Student: The site has an arginine on a target strand, followed directly by a leucine and two isoleucines, with a helix nearby. The target is an exonuclease from the TACK group of archaea, possibly just one domain, and the design is a 68-residue minibinder.

Target: MCEGMKNLIMTIHNISSQQRLIELAKVFYGLGYTNLVISKATGTAAQIGIPEVQKISIKTGGRLIITADLEDAIELIKPSTIILLTQKAYGKTAYKPEDIAEKLSRGITVMMVIGGLEPGLTSRDLSLGEPTYIKGIEGDLGSVGLATIALYELKKHLEDHRTC

Starting binder: SIIDELIYGLKVKGESYFIVNEYREPDLSKENREKVIKALEELAKTDKKKAAFYNALIALVKAIGKLQ

Backbone model:
Amino acid sequence: MCEGMKNLIMTIHNISSQQRLIELAKVFYGLGYTNLVISKATGTAAQIGIPEVQKISIKTGGRLIITADLEDAIELIKPSTIILLTQKAYGKTAYKPEDIAEKLSRGITVMMVIGGLEPGLTSRDLSLGEPTYIKGIEGDLGSVGLATIALYELKKHLEDHRTC
Amino acid sequence: SIIDELIYGLKVKGESYFIVNEYREPDLSKENREKVIKALEELAKTDKKKAAFYNALIALVKAIGKLQ
Repeated sequence: MCEGMKNLIMTIHNISSQQRLIELAKVFYGLGYTNLVISKATGTAAQIGIPEVQKISIKTGGRLIITADLEDAIELIKPSTIILLTQKAYGKTAYKPEDIAEKLSRGITVMMVIGGLEPGLTSRDLSLGEPTYIKGIEGDLGSVGLATIALYELKKHLEDHRTC
Repeated sequence: SIIDELIYGLKVKGESYFIVNEYREPDLSKENREKVIKALEELAKTDKKKAAFYNALIALVKAIGKLQ
């Protein structure tokens, strides 16, 4: 798999649904990404979802980190770039997977943050990096749909680099 | 031991993360899991801000074992 994929750290933040968490993890690891963080998990996401995500990570050879809050993930990883995937209404900058792929292929760590449906990303969370929307998506795709498109498009651009 | 280092990091250093792939059999034997869970339960009672984090780790440690 592409070496650059290891430099993408996806952080699933503020998540309470086991179903949503497991679906996100299946997309992430299933596409070949390896470094997943789950921050501020509660409810069934914590009690049932995290154990299931651990099983998926073992099967795929991925990594899994649990943090108390988003800031704790940032302090631990110290990413050079933080993008927060959100709807167009809350986005500040358009998603540019070609630019992210170039950073990843150079060994630069990029954190991609996605919120759970409830409680999700707050305005404070969004201030920690760059709120980022995907051009052409006008409605609410939900976190799984949004992450799937973002991660697949990024993978396509990563495949154009020599480290792939 | 790696288990003593984990508990030290959580209790003394106040670490707010857990790197899951570093903890598996034989390091997470039944005895060691009970030791870690006891420490996490104590932390959840005394540190309400991070109680959800400690409770998530308790659930995970209980699930770890045969999967290794």

Tutor: That arginine is the target's R63. The binder lays a strand alongside that stretch and sets its third helix against the target's helix. Every structure and outcome here is predicted, and none is measured.

Student: The first round is N55→Q + A56→R. In the binder's third helix, N55 grazes the target's Q47, and A56 its A46 and I50. Is predicted binding stronger or weaker?

Tutor: Much weaker, with no reliable pose. Arginine may be too large for the alanine's space, though this pair cannot separate the two replacements.

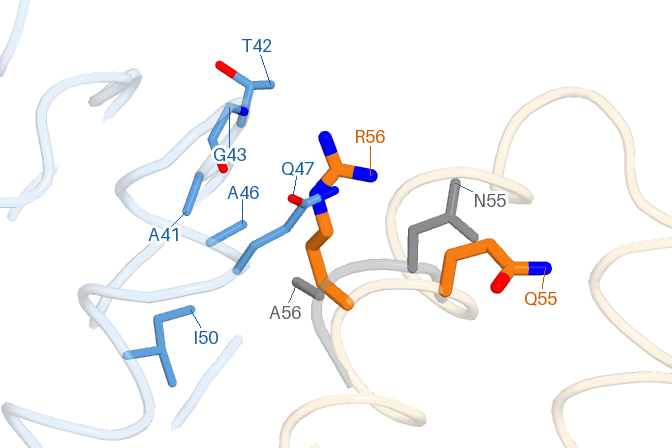
N55→Q + A56→R near the target's A46, Q47 and I50, with old side chains gray, new ones orange and target residues blue. The close-ups each come from a single predicted structure, whose polar contacts are dashed; the discussion ignores those that don't recur across predictions.

Student: Next is F18→Y + I19→L, on the binder's strand. F18 shares a backbone hydrogen bond with the target's I66, and I19 rests against its I65. Would this be preferred over the running best?

Tutor: No, the starting design is predicted to bind far better. Both contacts survive, while the binder's N21 stops leaning on the target's R63. Leucine may suit a strand less than isoleucine does, but the contacts hardly explain so large a drop.

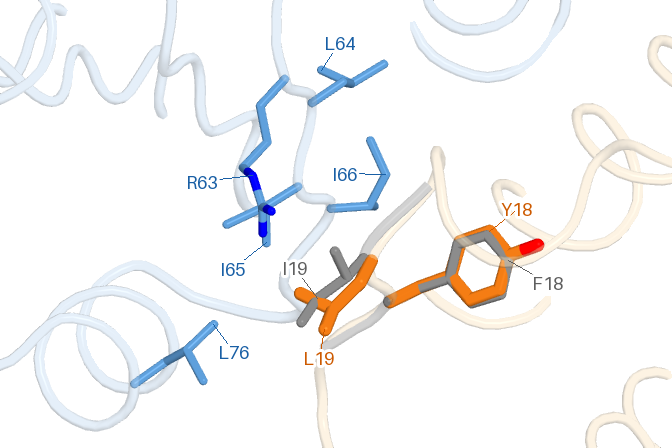
F18→Y + I19→L beside the target's R63 through I66.

Student: How does S16→A + V20→W rank? The binder's S16 has a backbone bond to the target's A68 and touches D72. V20 has one to L64 and nestles among Q54, L64 and I66.

Tutor: The running best binds more strongly in the prediction. Alanine keeps serine's contacts. Tryptophan keeps the backbone bond and Q54, but no longer packs against L64 or I66. It may not fit the hollow that valine fills, although the lost serine hydroxyl could also matter.

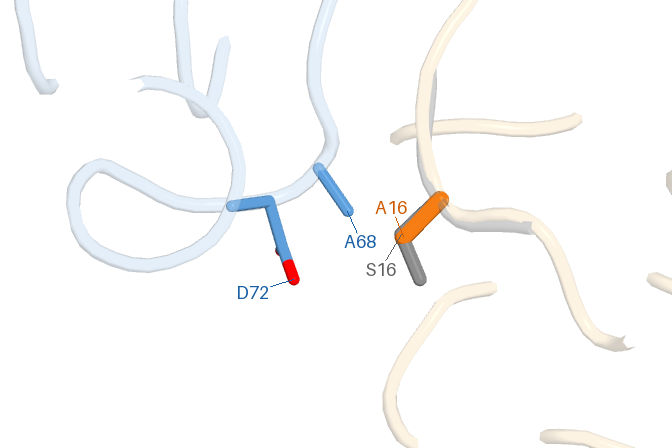
S16→A beside the target's A68 and D72.

Student: What effect is expected from A56→R alone, where alanine brushes the target's A46 and I50?

Tutor: It should diminish binding greatly, and again no dependable pose emerges. Arginine is therefore enough to do the damage without N55→Q. A light contact need not mean spare room: this face of the helix probably sits too close to a nonpolar surface for a long, charged side chain.

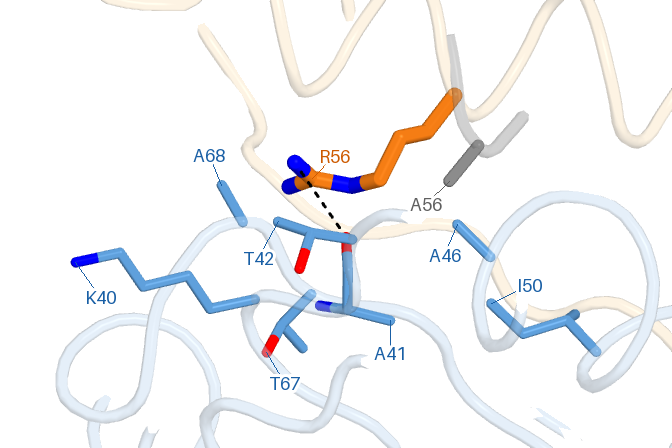
A56→R near the target's A41, T42, A46 and I50.

Student: Does F53→M + A63→L make the binder stickier? Its F53 lies across the target's I66, T67 and A68, and its A63 meets P51.

Tutor: No, it is modelled as far less sticky, without a trustworthy pose. Methionine gives up a broad, rigid ring, and leucine adds bulk against the proline. Either could be responsible.

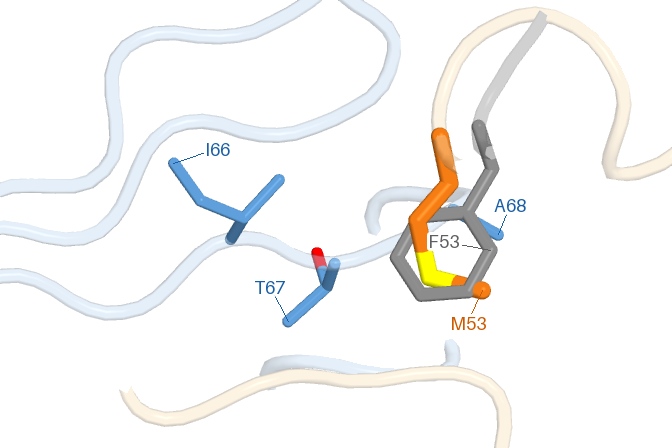
F53→M beside the target's I66, T67 and A68.

Student: Now Y17→I + K50→Y. The binder's Y17 touches the target's L76, and its loop residue K50 touches A68. Stronger or weaker?

Tutor: Predicted to be much weaker, and the complex cannot be placed with confidence. Isoleucine may lack the reach to cover L76, or the new tyrosine may crowd A68.

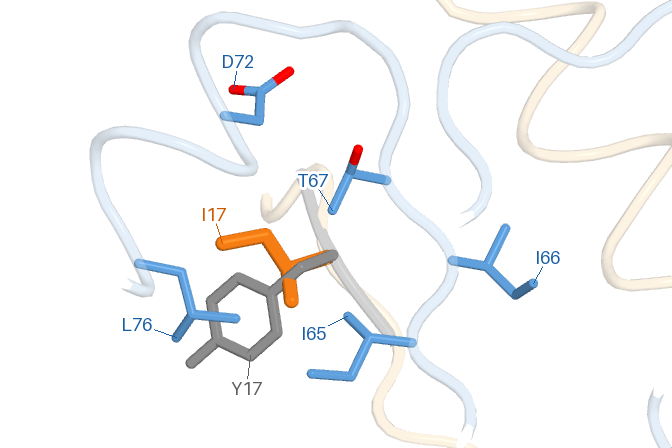
Y17→I near the target's I65, D72 and L76.

Student: Would N21→M be preferred? The binder's N21 hydrogen-bonds to the target backbone at G62 and L64, and lies against R63.

Tutor: No, the running best is predicted to bind far better, and the variant has no convincing pose. Methionine's side chain cannot replace those hydrogen bonds, which suggests that this stretch of target backbone needs a polar partner.

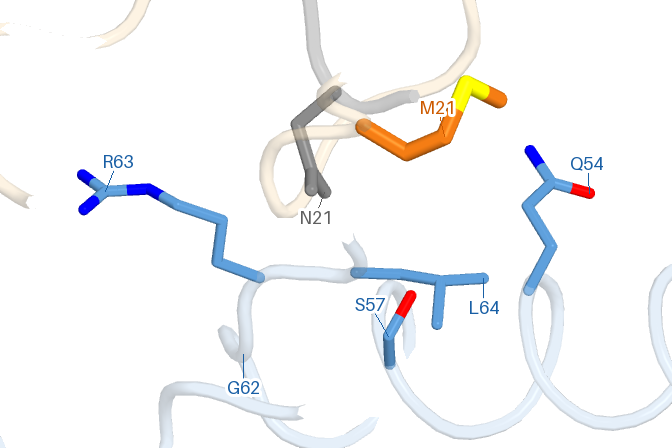
N21→M near the target's G62, R63 and L64.

Student: Where does F18→W + L60→D rank? The binder's F18 pairs with the backbone of the target's I66, and its helical L60 presses on I50 and Q54.

Tutor: Below the running best in predicted binding. Tryptophan keeps the backbone bond and adds packing on I66, while aspartate touches I50 and I66 and hydrogen-bonds to Q54. The binder's N55 and L67 also gain contacts with the target's Q47 and Q54 respectively, though its K50 leaves A68. Burying a charge between two isoleucines may cost more than these contacts repay, but tryptophan could share the blame.

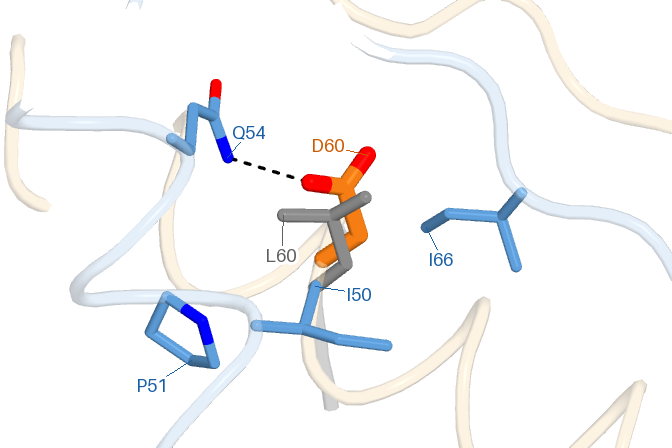
L60→D among the target's I50, P51, Q54 and I66.

Student: What is expected of A52→I + A59→L? The binder's A52 skims the target's A41 and T42, and A59 sits against Q47.

Tutor: Diminished binding. Isoleucine packs against T42 and leucine stays on Q47, but the binder's I64 loses the target's Q54. Perhaps the added bulk nudges the helix out of place.

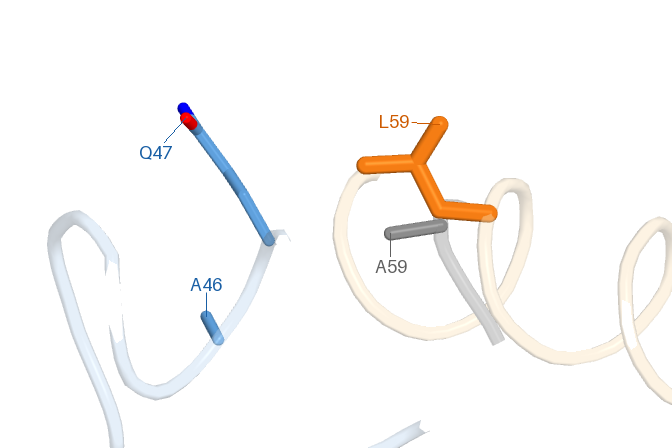
A59→L beside the target's A46 and Q47.

Student: Is Y17→N + A52→V any stickier? It changes the binder's tyrosine on the target's L76 and its alanine near A41 and T42.

Tutor: No, far less sticky by prediction. Valine reaches T42, but asparagine finds no lasting partner. Both pairs that remove this tyrosine fare badly, consistent with L76 needing a large ring, though neither isolates it.

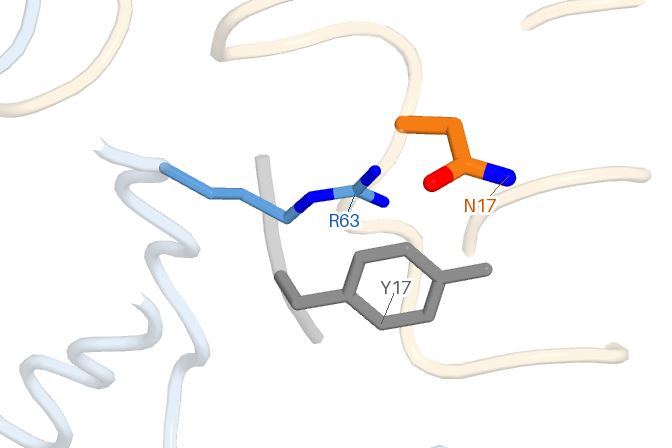
Y17→N with the target's R63, the old binder laid onto the new pose.

Student: Then A52→N + L60→V. The binder's A52 only just reaches the target's A41 and T42, while L60 contacts I50 and Q54. Stronger or weaker?

Tutor: Stronger in the prediction, so this becomes the running best. Asparagine settles against T42, and valine keeps I50 but leaves Q54. The binder's N55 gains a backbone hydrogen bond to the target's Q47, and its L67 reaches Q54, while its K50 and I64 lose their contacts. A smaller, uncharged residue at 60 may let the helix seat better, and a polar one may suit the threonine. The credit belongs to the pair.

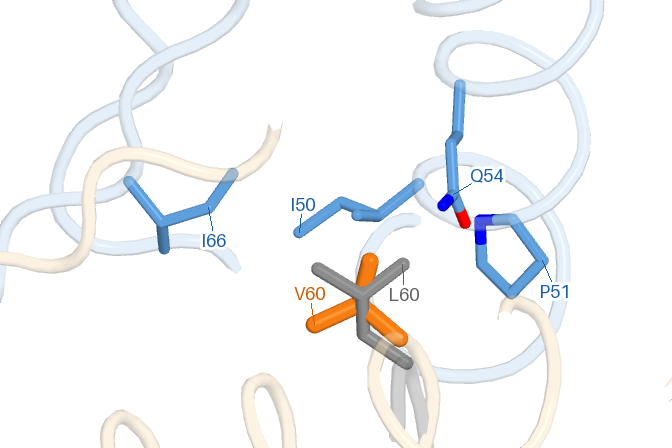
L60→V among the target's I50, P51, Q54 and I66.

Student: On that design, would N21→D + V60→A be preferred? The binder's N21 bonds to the target backbone at G62 and L64 beside R63, and V60 touches I50.

Tutor: Yes, it is predicted to bind better, and both replacements carry forward. Aspartate keeps the bond to L64, gives up G62 and forms a salt bridge with R63. Alanine leaves I50 and makes a backbone hydrogen bond to Q54. The binder's R24 now touches the target's I58 and bonds to S57 and the G62 backbone. Unlike methionine, aspartate preserves asparagine's shape and hydrogen bonding, and it complements the arginine's charge. That plausibly helps, but so might the smaller residue at 60.

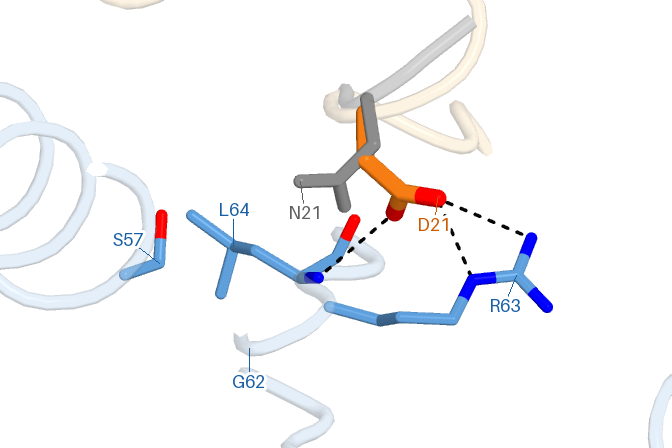
N21→D near the target's S57, G62, R63 and L64.

Student: How does E22→D + A63→S compare? The binder's loop residue E22 has only slight contact with the target's R63, and the binder's A63 rests on P51.

Tutor: The running best is predicted to bind more strongly. D22 does form a salt bridge with R63, serine stays on P51, and the binder's A59 joins it there, but A60 loses its bond to the target's Q54. A hydroxyl may be unwelcome against the nonpolar proline ring. An extra salt bridge evidently guarantees nothing.

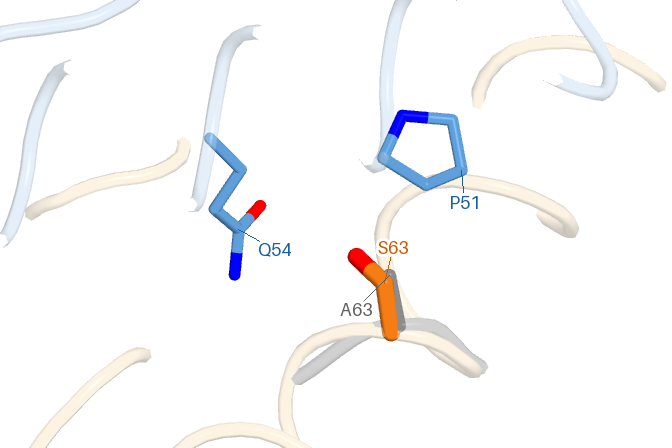
A63→S beside the target's P51 and Q54.

Student: What should D47→N do? This binder loop residue has no persistent contact with the target.

Tutor: It is expected to have essentially no effect, so the running best stays. Asparagine makes no steady contact either, and the charge here seems to matter little.

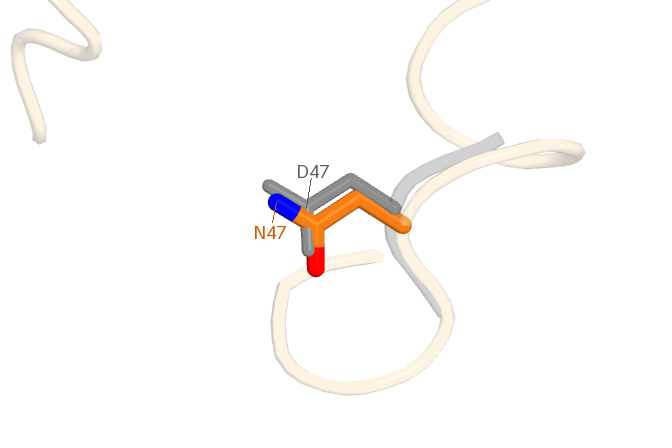
D47→N, with no target residue close enough to draw.

Student: Does S16→M make it stickier? The binder's serine has its backbone bond to the target's A68 and touches D72.

Tutor: No, it is computed to be far less sticky. Methionine retains both contacts and even adds packing on A68, so the contacts do not explain the loss. Since alanine was also in a losing variant, a small polar residue may suit this loop beside the acidic D72.

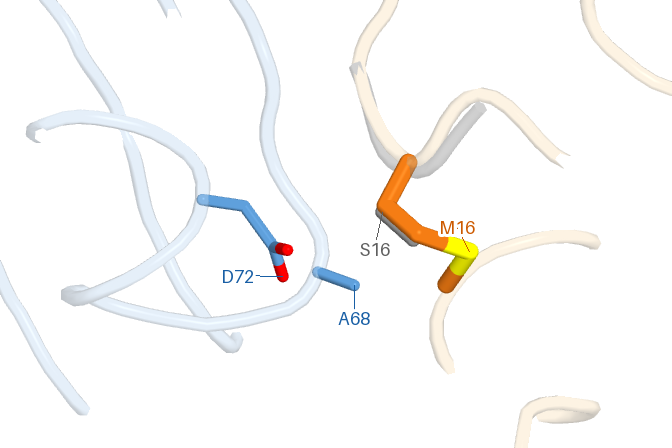
S16→M beside the target's A68 and D72.

Student: And L28→M, at a binder loop position with no steady hold on the target: stronger or weaker?

Tutor: Stronger, as predicted binding goes, and it is kept. Methionine has no steady target contact either, and the binder's R24 loses its bonds to the target's S57 and G62. The interface offers no explanation, so any benefit is presumably indirect.

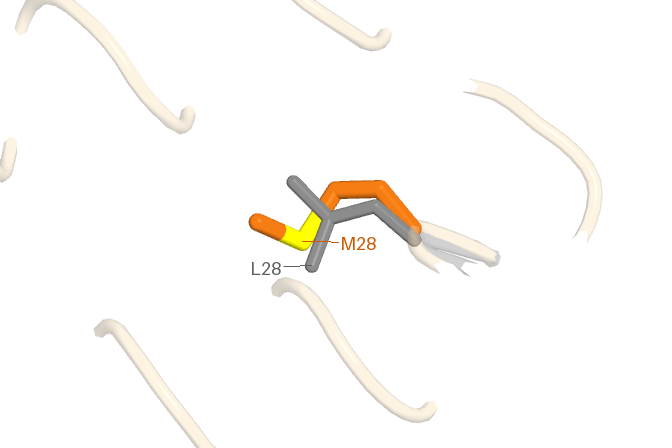
L28→M, with no target residue near enough to show.

Student: Which design is best overall?

Tutor: That one, carrying N21→D + L28→M + A52→N + L60→A relative to the start. It is predicted to bind far better than the starting design, with a confidently modelled interface.

Final binder: SIIDELIYGLKVKGESYFIVDEYREPDMSKENREKVIKALEELAKTDKKKANFYNALIAAVKAIGKLQ

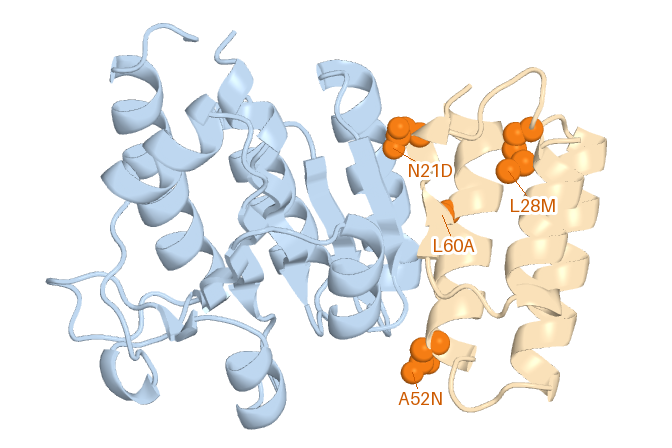
The whole final complex, with the target pale blue, the binder pale orange and side chains that differ from the start as orange spheres.

Student: What does this target want from a binder?

Tutor: The predictions favor backbone pairing from binder positions 16, 18 and 20 to the target's A68, I66 and L64. Along that stretch they favor serine at 16, tyrosine at 17 over the target's L76, phenylalanine at 18, compact branched residues at 19 and 20, and a short polar residue at 21, with aspartate able to meet both R63 and the L64 backbone.

On the binder's helix, they favor F53 and L57 covering the target's I66, asparagine at 52 against T42, and L67 against Q54, K55 and I58. Alanines at 56, 59, 60 and 63 keep the face toward the target's helix low. Many of these preferences come from paired replacements and remain tentative.

The clearest things to avoid, each predicted from a single replacement, are arginine at 56 and methionine at 16 or 21. Bulk at 20, 59 or 63, a hydroxyl at 63 and a charge at 60 also look risky.